# Fitting a helical minibinder to BamE

The surface this binder covers is mostly loops, with a few strand residues and an arginine from a helix. It mixes hydrophobic side chains, exposed backbone and positive charges. It belongs to BamE, an outer membrane protein assembly factor from Acinetobacter chinensis.

Target sequence: MKSIMVLLLTMGLSGCVLSPTGTVSGSASRYETNRDQMSSYVGLSKQELTAKLGNPDKRGTIRSNSEIWIFEKQNPFTIVGCSYAFQIDDGVVVKWGQKGCPIRDNKKDYKQVPKSTPVPEPTLDIFNLPEMKYN

The binder has 74 residues and two helices, the second making most of the contact.

Starting sequence: SEEEIKILKRKLKELERREKEIESEKYIVVKQIKNSKSSSDKKKLKKILKELFIELDKVQLKIFETENDILDLQ

Backbone model:
């Protein structure tokens, strides 16, 4: 809206020192990212993962009790844009991966975590998925 | 400081420019893969596409970190 008002609100809040976590300098928070959220899905059941993300766009088995679920978040004109992948062993999510997904979605509210918490790295290499039979 | 914030904002603009460039390059490479008739060419193009995705992921993390650094200085 008006840059001057935004700057004044930022400075008027003194928010960097009195952050939403209520801490004084030296203990800052950061917003969660989409990668934090995907990492937090490790340990979920299939039903819980479906409740979070809906049905996968692709799924396949790699062993008798192991499957890969792939969620594609792109319009038709960016076909190789954003994908999330999860490995599910014995009905439980054990690994997550992604390629080309935004670190944060526009207009999504994210909760805060301690700044010392690193942004998680994927644990499933989406570029070298095991050979699988798609369902 | 004001100078540190100015430097970081310039870095952020450069990172955002690179992000847009990578998205454009991905689109071009995807079209080239679809139009390729050689499996050897497709393999080379898929390797390039993988490298673009890896760089994109790194750039997006750097953007996020740079935004946080600016917030910490304000």
């Amino acid at each position: 809206m008006k840059s001057i008002m935004v700057l004044l609100l930022t400075m008027g809040l003194s928010g960097c020192v009195l952050s939403p976590t209520g801490t004084v300098s030296g203990s800052a928070s950061r917003y969660e990212t989409n990668r934090d959220q995907m990492s937090s899905y490790v340990g979920l059941s299939k039903q819980e993962l479906t409740a979070k993300l809906g049905n996968p766009d692709k799924r396949g088995t790699i062993r008798s009790n192991s499957e890969i679920w792939i969620f594609e978040k792109q319009n038709p004109f960016t076909i190789v844009g954003c994908s999330y992948a999860f490995q599910i062993d014995d009905g439980v999510v054990v690994k997550w991966g992604q390629k080309g997904c935004p670190i944060r979605d526009n207009k999504k509210d994210y909760k805060q975590v301690p700044k010392s918490t690193p942004v998680p790295e994927p644990t499933l290499d989406i570029f070298n998925l095991p050979e699988m039979k798609y369902n | 400081s004001e100078e540190e914030i100015k430097i970081l904002k310039r870095k952020l603009k450069e990172l955002e420019r690179r992000e847009k460039e990578i998205e454009s390059e991905k689109y071009i490479v995807v079209k080239q893969i679809k139009n390729s008739k050689s499996s050897s060419d497709k393999k080379k193009l898929k390797k390039i596409l993988k490298e673009l995705f890896i760089e994109l992921d790194k750039v997006q993390l750097k953007i996020f970190e740079t935004e946080n650094d600016i917030l910490d200085l304000q």

All structures and outcomes here are computed predictions, with no experiment to confirm them. Each variant is made from the best design so far and compared with it, and its replacements carry forward only if it does better.

## Along the second helix

Problem: Binder D57 hydrogen bonds with target R35, Q98 and the G100 backbone, while binder L56 grazes that glycine. If you tried L56Y+D57F, what would you anticipate for binding?

Solution: A large predicted decline. The binder can no longer be placed on the target with confidence. Losing aspartate's polar contacts is a plausible cause, though either new ring could be hard to accommodate.

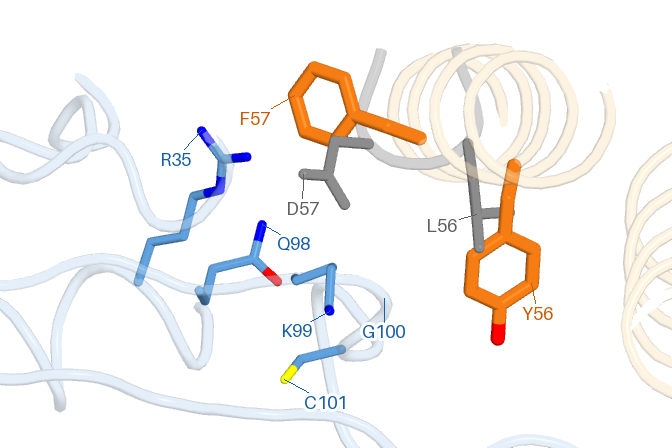
L56Y+D57F near target R35, Q98 and G100, with old side chains gray, new ones orange and target residues blue. The close-ups each come from a single predicted structure, whose polar contacts are dashed; some don't hold up in repeat predictions, and the text doesn't count them.

Problem: Binder I54 brushes target F127, and binder Q60 lies loosely against target R35 and C101 to I103. After I54F+Q60M, is binding expected to be more or less avid?

Solution: Apparently neither; predicted binding looks unchanged. The phenylalanine rests on target F127 and the methionine on C101 and I103, but binder D57 loses its backbone hydrogen bond to target R35. These changes may offset each other.

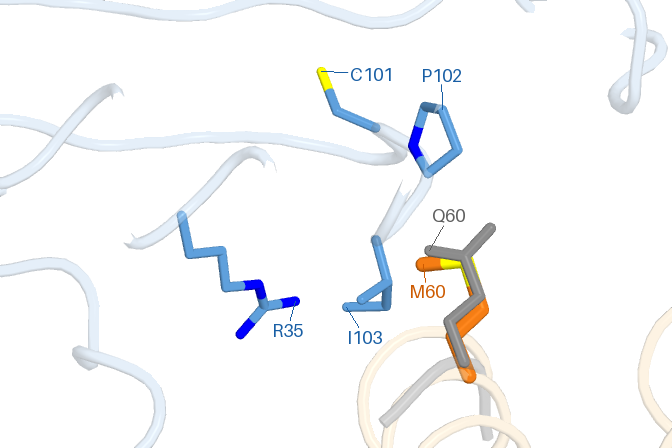
Q60M beside target R35, C101, P102 and I103.

Problem: Binder F53 sits against target V80, K99, G100 and F127, while binder Q60 skims the loop around target P102. Any binding penalty from F53S+Q60F?

Solution: None predicted, and no bonus either. Serine keeps only the contact with target F127, while the new ring covers target C101 and P102, perhaps making up the difference.

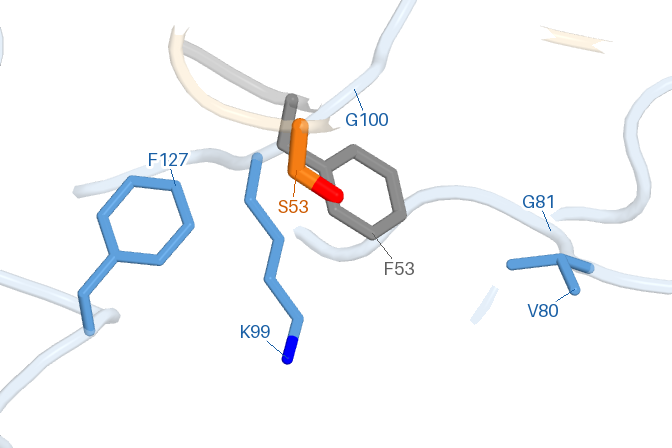
F53S with target V80, K99, G100 and F127.

Problem: Binder F64 nestles among target R30, T33, I103, R104 and V119; binder S24 has no lasting contact. Say we engineered in S24I+F64Y. Gain, loss, or no real change?

Solution: A predicted gain, and both replacements carry forward. Tyrosine preserves the ring's packing and adds hydrogen bonds to target R30 and the Y31 backbone. Binder I24 finds no steady partner, so the new hydroxyl is the likelier explanation, although it is not tested alone.

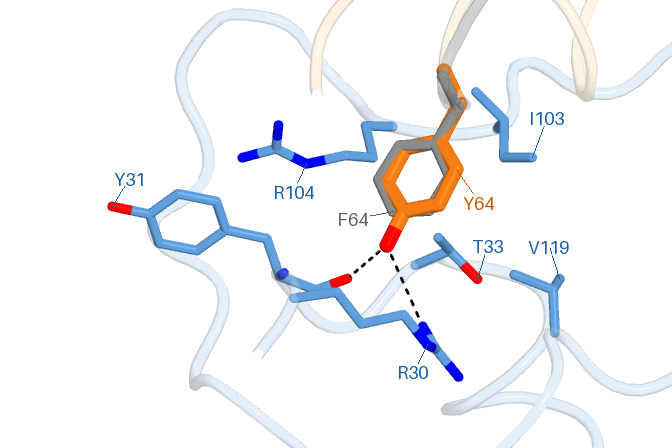
F64Y among target R30, Y31, T33, I103, R104 and V119.

## Around target R35

Problem: Binder F53 leans on target K99, G100 and F127, and binder D57 bonds with target R35, Q98 and G100. What happens to affinity when F53Y+D57W is introduced?

Solution: Predicted affinity falls. Tyrosine keeps the old ring's contacts, but tryptophan trades the hydrogen bonds for packing against target R35 and I103. That looks like a poor exchange, even with a new salt bridge from binder E16 to target K107.

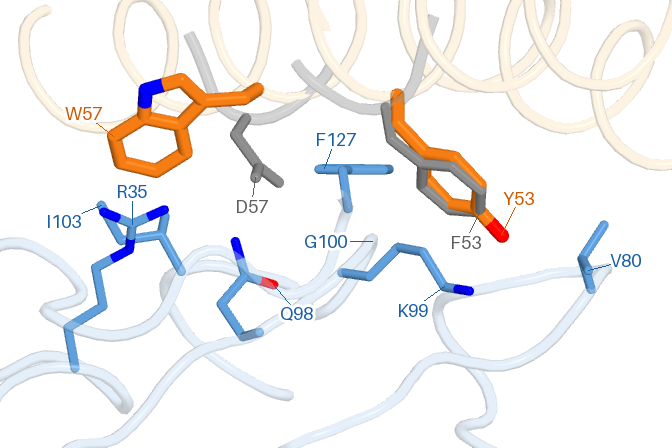
F53Y+D57W with target R35, Q98, G100, I103 and F127.

Problem: Binder Y27 rests on target I79, apart from the hydrogen bonds of binder D57. If you tried Y27N+D57M, what outcome would you anticipate?

Solution: A steep decline in predicted binding. Asparagine hydrogen bonds to target T78, but methionine only grazes target R35, and binder K26 comes off target V80. Methionine cannot stand in for a carboxylate's hydrogen bonding, which probably contributes.

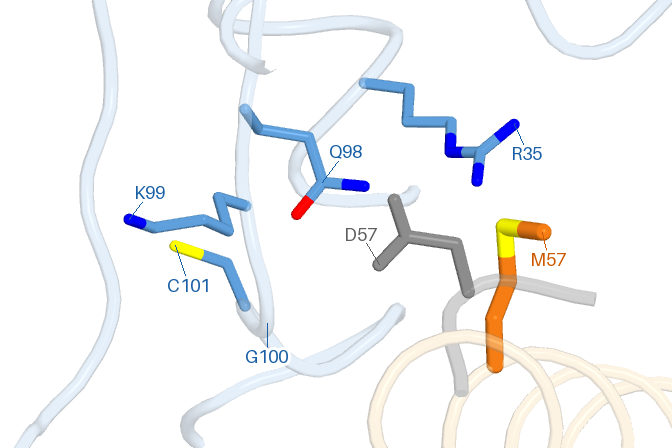
D57M near target R35, Q98 and G100.

Problem: Binder K50 lies against target F127, and binder D57 has its polar partners, target R35, Q98 and G100. After K50L+D57E, is binding more or less avid?

Solution: Neither, the prediction suggests. Leucine still meets target F127, and glutamate swaps the original hydrogen bonds for a salt bridge with target R35. Keeping the negative charge seems to make the longer side chain acceptable.

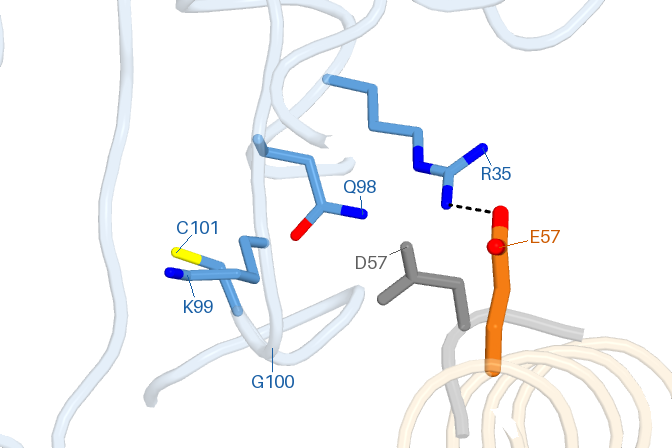
D57E near target R35, Q98 and G100.

Problem: Binder D57 hydrogen bonds to target R35 through its backbone, and binder Q60 lightly touches the same arginine. Any binding penalty from D57R+Q60M?

Solution: Yes, a predicted penalty. Methionine settles on target C101 and P102, while the new arginine loses the hydrogen bonds and puts a positive charge beside target R35. Repulsion is a likely factor, since Q60M appeared earlier in a neutral variant.

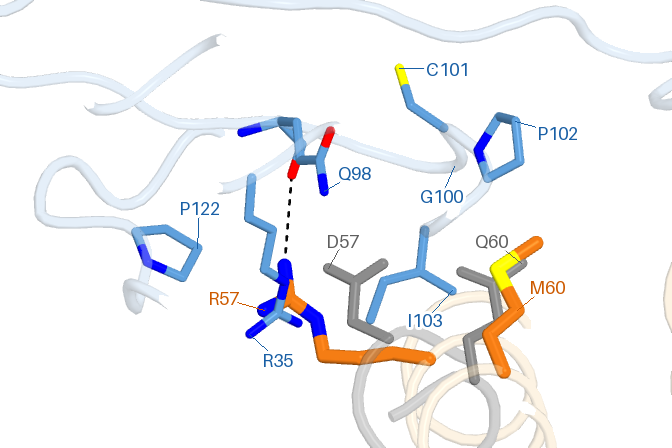
D57R+Q60M with target R35, Q98, C101 and P102.

Problem: One turn beyond binder D57 and its hydrogen bonds, L61 contacts target I103 and V119. Say we engineered in D57E+L61G. Gain, loss, or no real change?

Solution: No real change in modelled binding. Glutamate again pairs with target R35, and glycine hardly reaches target I103. Either the leucine matters little, or new packing of binder E67 and L71 against target Y31 and R30 compensates.

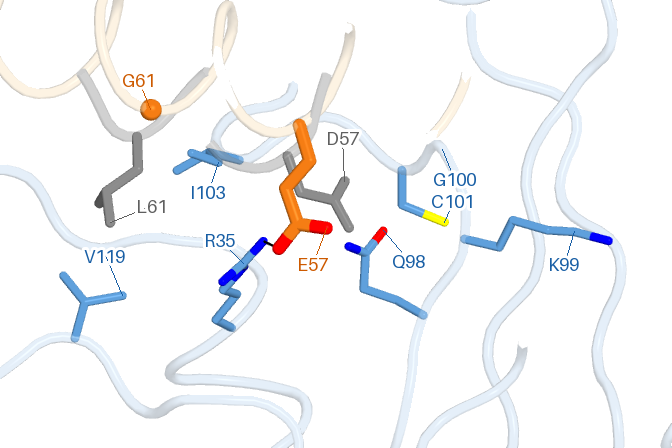
D57E+L61G with target R35, Q98, I103 and V119.

## The target's C-terminal loops

Problem: Binder K50 touches target F127, and at the helix's other end binder D72 forms a salt bridge with target K115. What happens to affinity with K50S+D72A?

Solution: Predicted affinity falls sharply. Serine maintains contact with target F127, but alanine loses the salt bridge and merely brushes target G26 and S27. The missing charge pair is the stronger suspect, though the serine may share the blame.

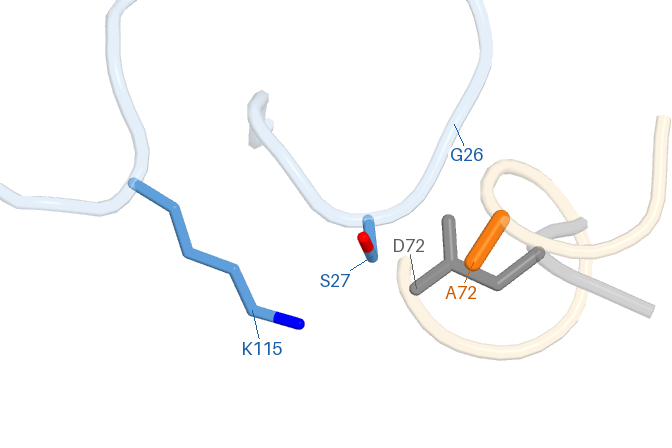
D72A with target G26, S27 and K115.

Problem: Binder F53 covers target K99, G100 and F127, a turn from the hydrogen bonds of binder D57. What would you anticipate from F53P+D57E?

Solution: A decline in predicted binding. Glutamate bridges to target R35, but proline makes no lasting contact, and binder K50 slips off target F127. Since D57E is tolerated in other variants, proline probably does the damage, removing a ring and straining the helix.

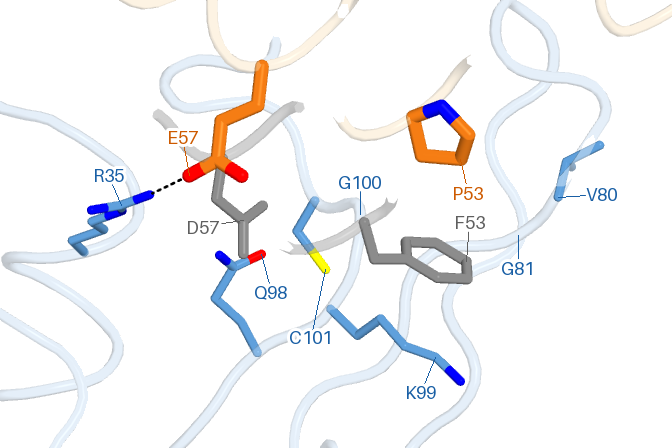
F53P+D57E with target R35, V80, K99 and G100.

Problem: Binder Q60 only skims target R35 and C101 to I103, and binder E65 has no steady partner. After Q60H+E65Y, is binding more or less avid?

Solution: More avid, by the prediction, and both replacements join the best design so far. Histidine hydrogen bonds to the backbone of target C101. Tyrosine lies against target V119 and bonds to its backbone. Loops often leave backbone groups free to pair, and these gains appear to outweigh binder Y64 parting from target R104.

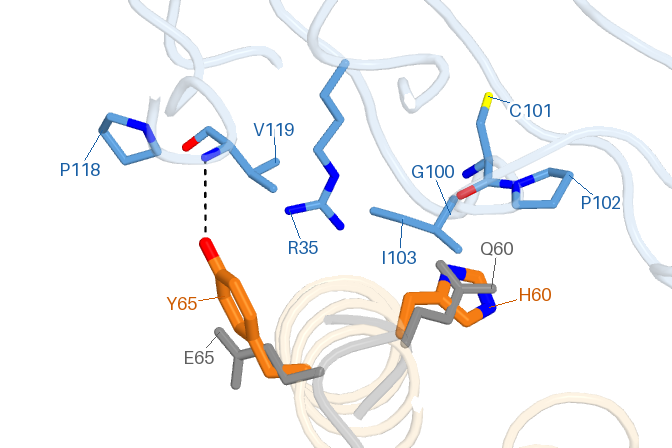
Q60H+E65Y with target C101, P102, P118 and V119.

Problem: Binder F53 presses on target K99, G100 and F127, and binder L61 on target V119. Any binding penalty from F53Q+L61I?

Solution: Yes, a large predicted one. Glutamine retains target K99 and F127 but loses G100, while isoleucine reaches target R35, I103 and V119. The contacts do not explain so large a drop, especially as the ring was removed without cost in F53S+Q60F.

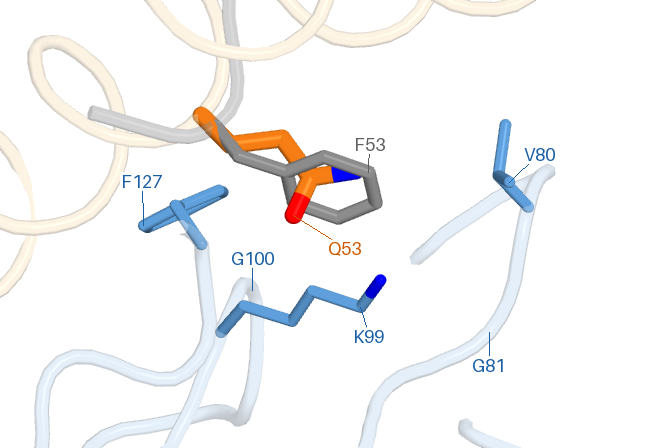
F53Q with target V80, K99, G100 and F127.

## The first helix and the rim

Problem: Binder K26 rests on target V80, while the binder's terminal Q74 has no stable contact. Say we engineered in K26Q+Q74H. Gain, loss, or no real change?

Solution: No real change is predicted. Glutamine also rests on target V80, and histidine stays unengaged. Contact with a valine presumably needs only the side chain's carbon stem.

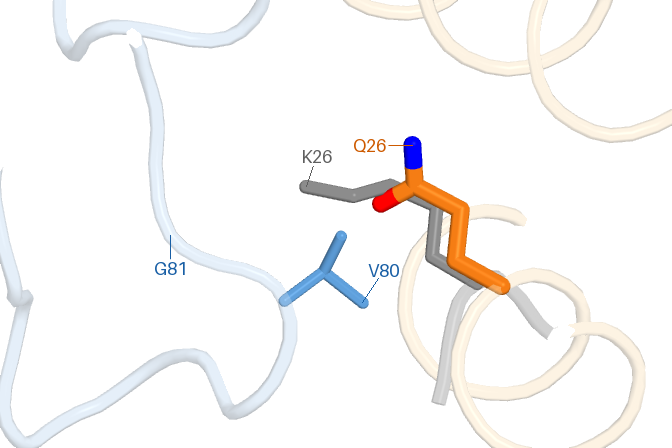
K26Q beside target V80 and G81.

Problem: Binder Y27 leans on target I79, which binder I24 just reaches. What happens to affinity when I24L+Y27A is introduced?

Solution: Predicted affinity holds steady. Leucine has no regular contact and alanine only grazes target V80, suggesting that the packing against target I79 adds little.

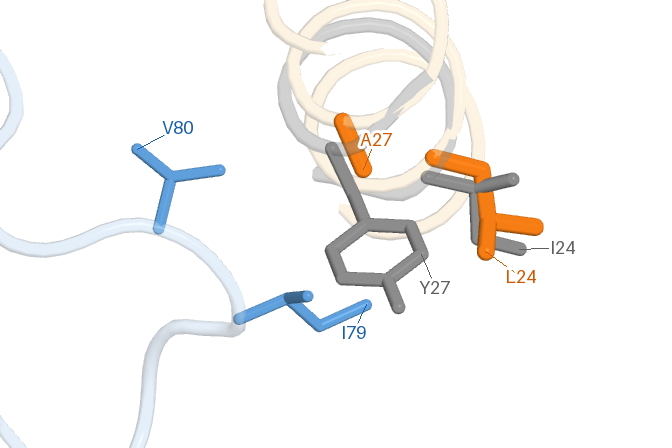
I24L+Y27A beside target I79 and V80.

Problem: Binder E23 lies against target T78, and binder L56 against target G100. If you tried E23N+L56Y, what would you anticipate?

Solution: A predicted decline. Both new residues keep those partners, but binder H60 shifts its hydrogen bond from the backbone of target C101 to that of I103. The bulkier tyrosine may be nudging its neighbour. Both variants containing L56Y lose ground, though neither isolates it.

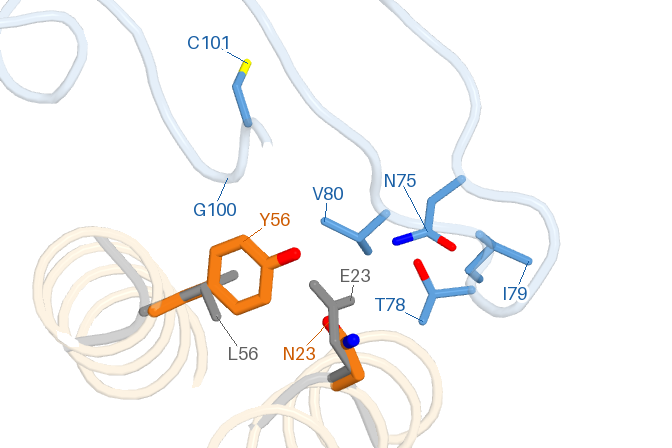
E23N+L56Y with target T78, G100 and C101.

Problem: Binder E23 contacts target T78, and binder Y65 both touches and hydrogen bonds to target V119. After E23D+Y65L, is binding more or less avid?

Solution: Apparently neither; computed binding looks unchanged. Aspartate scarcely reaches target T78 and leucine has no steady contact, while binder Y64 regains target R104. The tyrosine at 65 seems dispensable, hinting that histidine matters more in Q60H+E65Y.

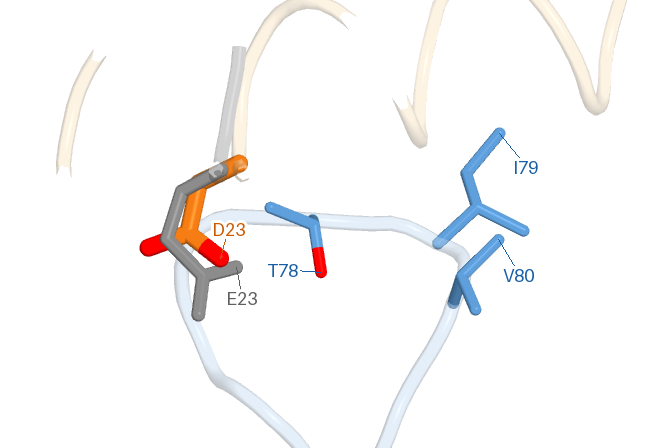
E23D beside target T78, I79 and V80.

Problem: Binder Y27 sits on target I79, and binder L71 brushes target Y31. Any binding penalty from Y27R+L71Q?

Solution: None is predicted, nor any bonus. Arginine takes over the contact with target I79, and glutamine has no lasting partner. Binder position 27 again looks tolerant.

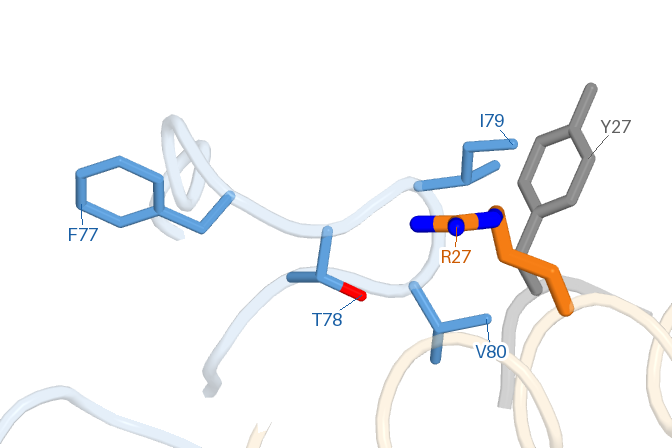
Y27R beside target F77, T78, I79 and V80.

Problem: Binder K50 lies against target F127, while binder I7 makes no steady contact. Say we engineered in I7E+K50D. Gain, loss, or no real change?

Solution: A predicted gain, and both replacements are kept. Aspartate still touches target F127 and glutamate has no stable partner, so the contacts offer no explanation. A more negative binder may suit this surface's lysines and arginines.

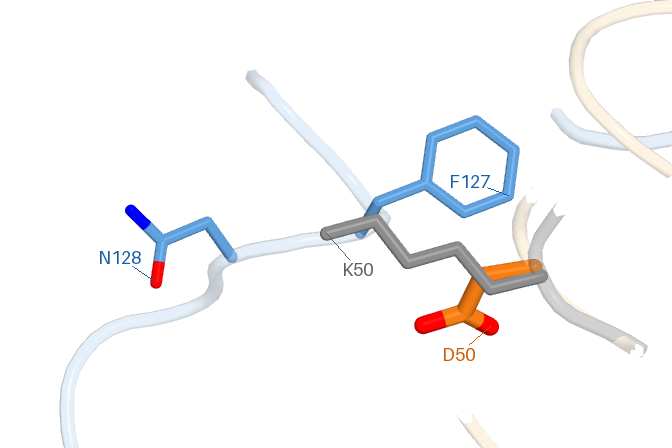
K50D beside target F127 and N128.

## What this surface of BamE wants

The best design overall carries I7E+S24I+K50D+Q60H+F64Y+E65Y. Its predicted binding is far better than the starting design's, and its interface is modelled with confidence.

Final sequence: SEEEIKELKRKLKELERREKEIEIEKYIVVKQIKNSKSSSDKKKLKKILDELFIELDKVHLKIYYTENDILDLQ

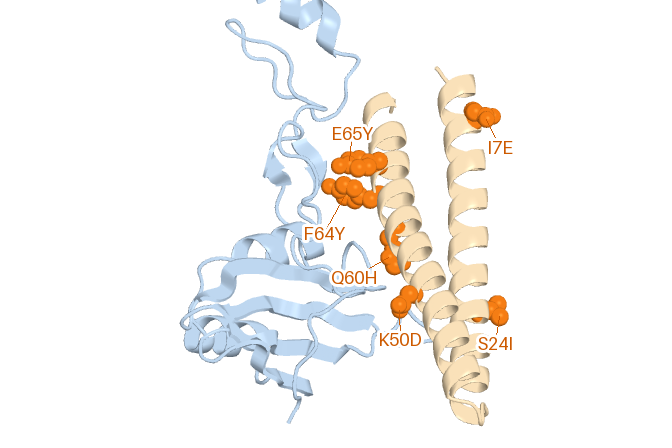
The whole final complex, with the target pale blue, the binder pale orange and side chains that differ from the start as orange spheres.

The predictions favor an interface carried by the binder's second helix, with acidic side chains at 57 and 72. Binder D57 bonds with target R35, Q98 and G100, and glutamate can substitute. Binder D72 pairs with target K115.

They also favor rings that can hydrogen bond: tyrosine at 64 for target R30 and Y31, and histidine at 60 for the target C101 backbone. Phenylalanine is the safest choice at 53, against target K99, G100 and F127, and aspartate at 50 is favored together with glutamate at 7. Binder positions 26, 27 and 65 look more forgiving. Because the replacements come in pairs, each of these preferences is an inference.

The predictions argue against hydrophobic or positive side chains at binder position 57, proline at 53, tyrosine at 56, and removing the acid at 72. The F53Q+L61I pair is also best avoided.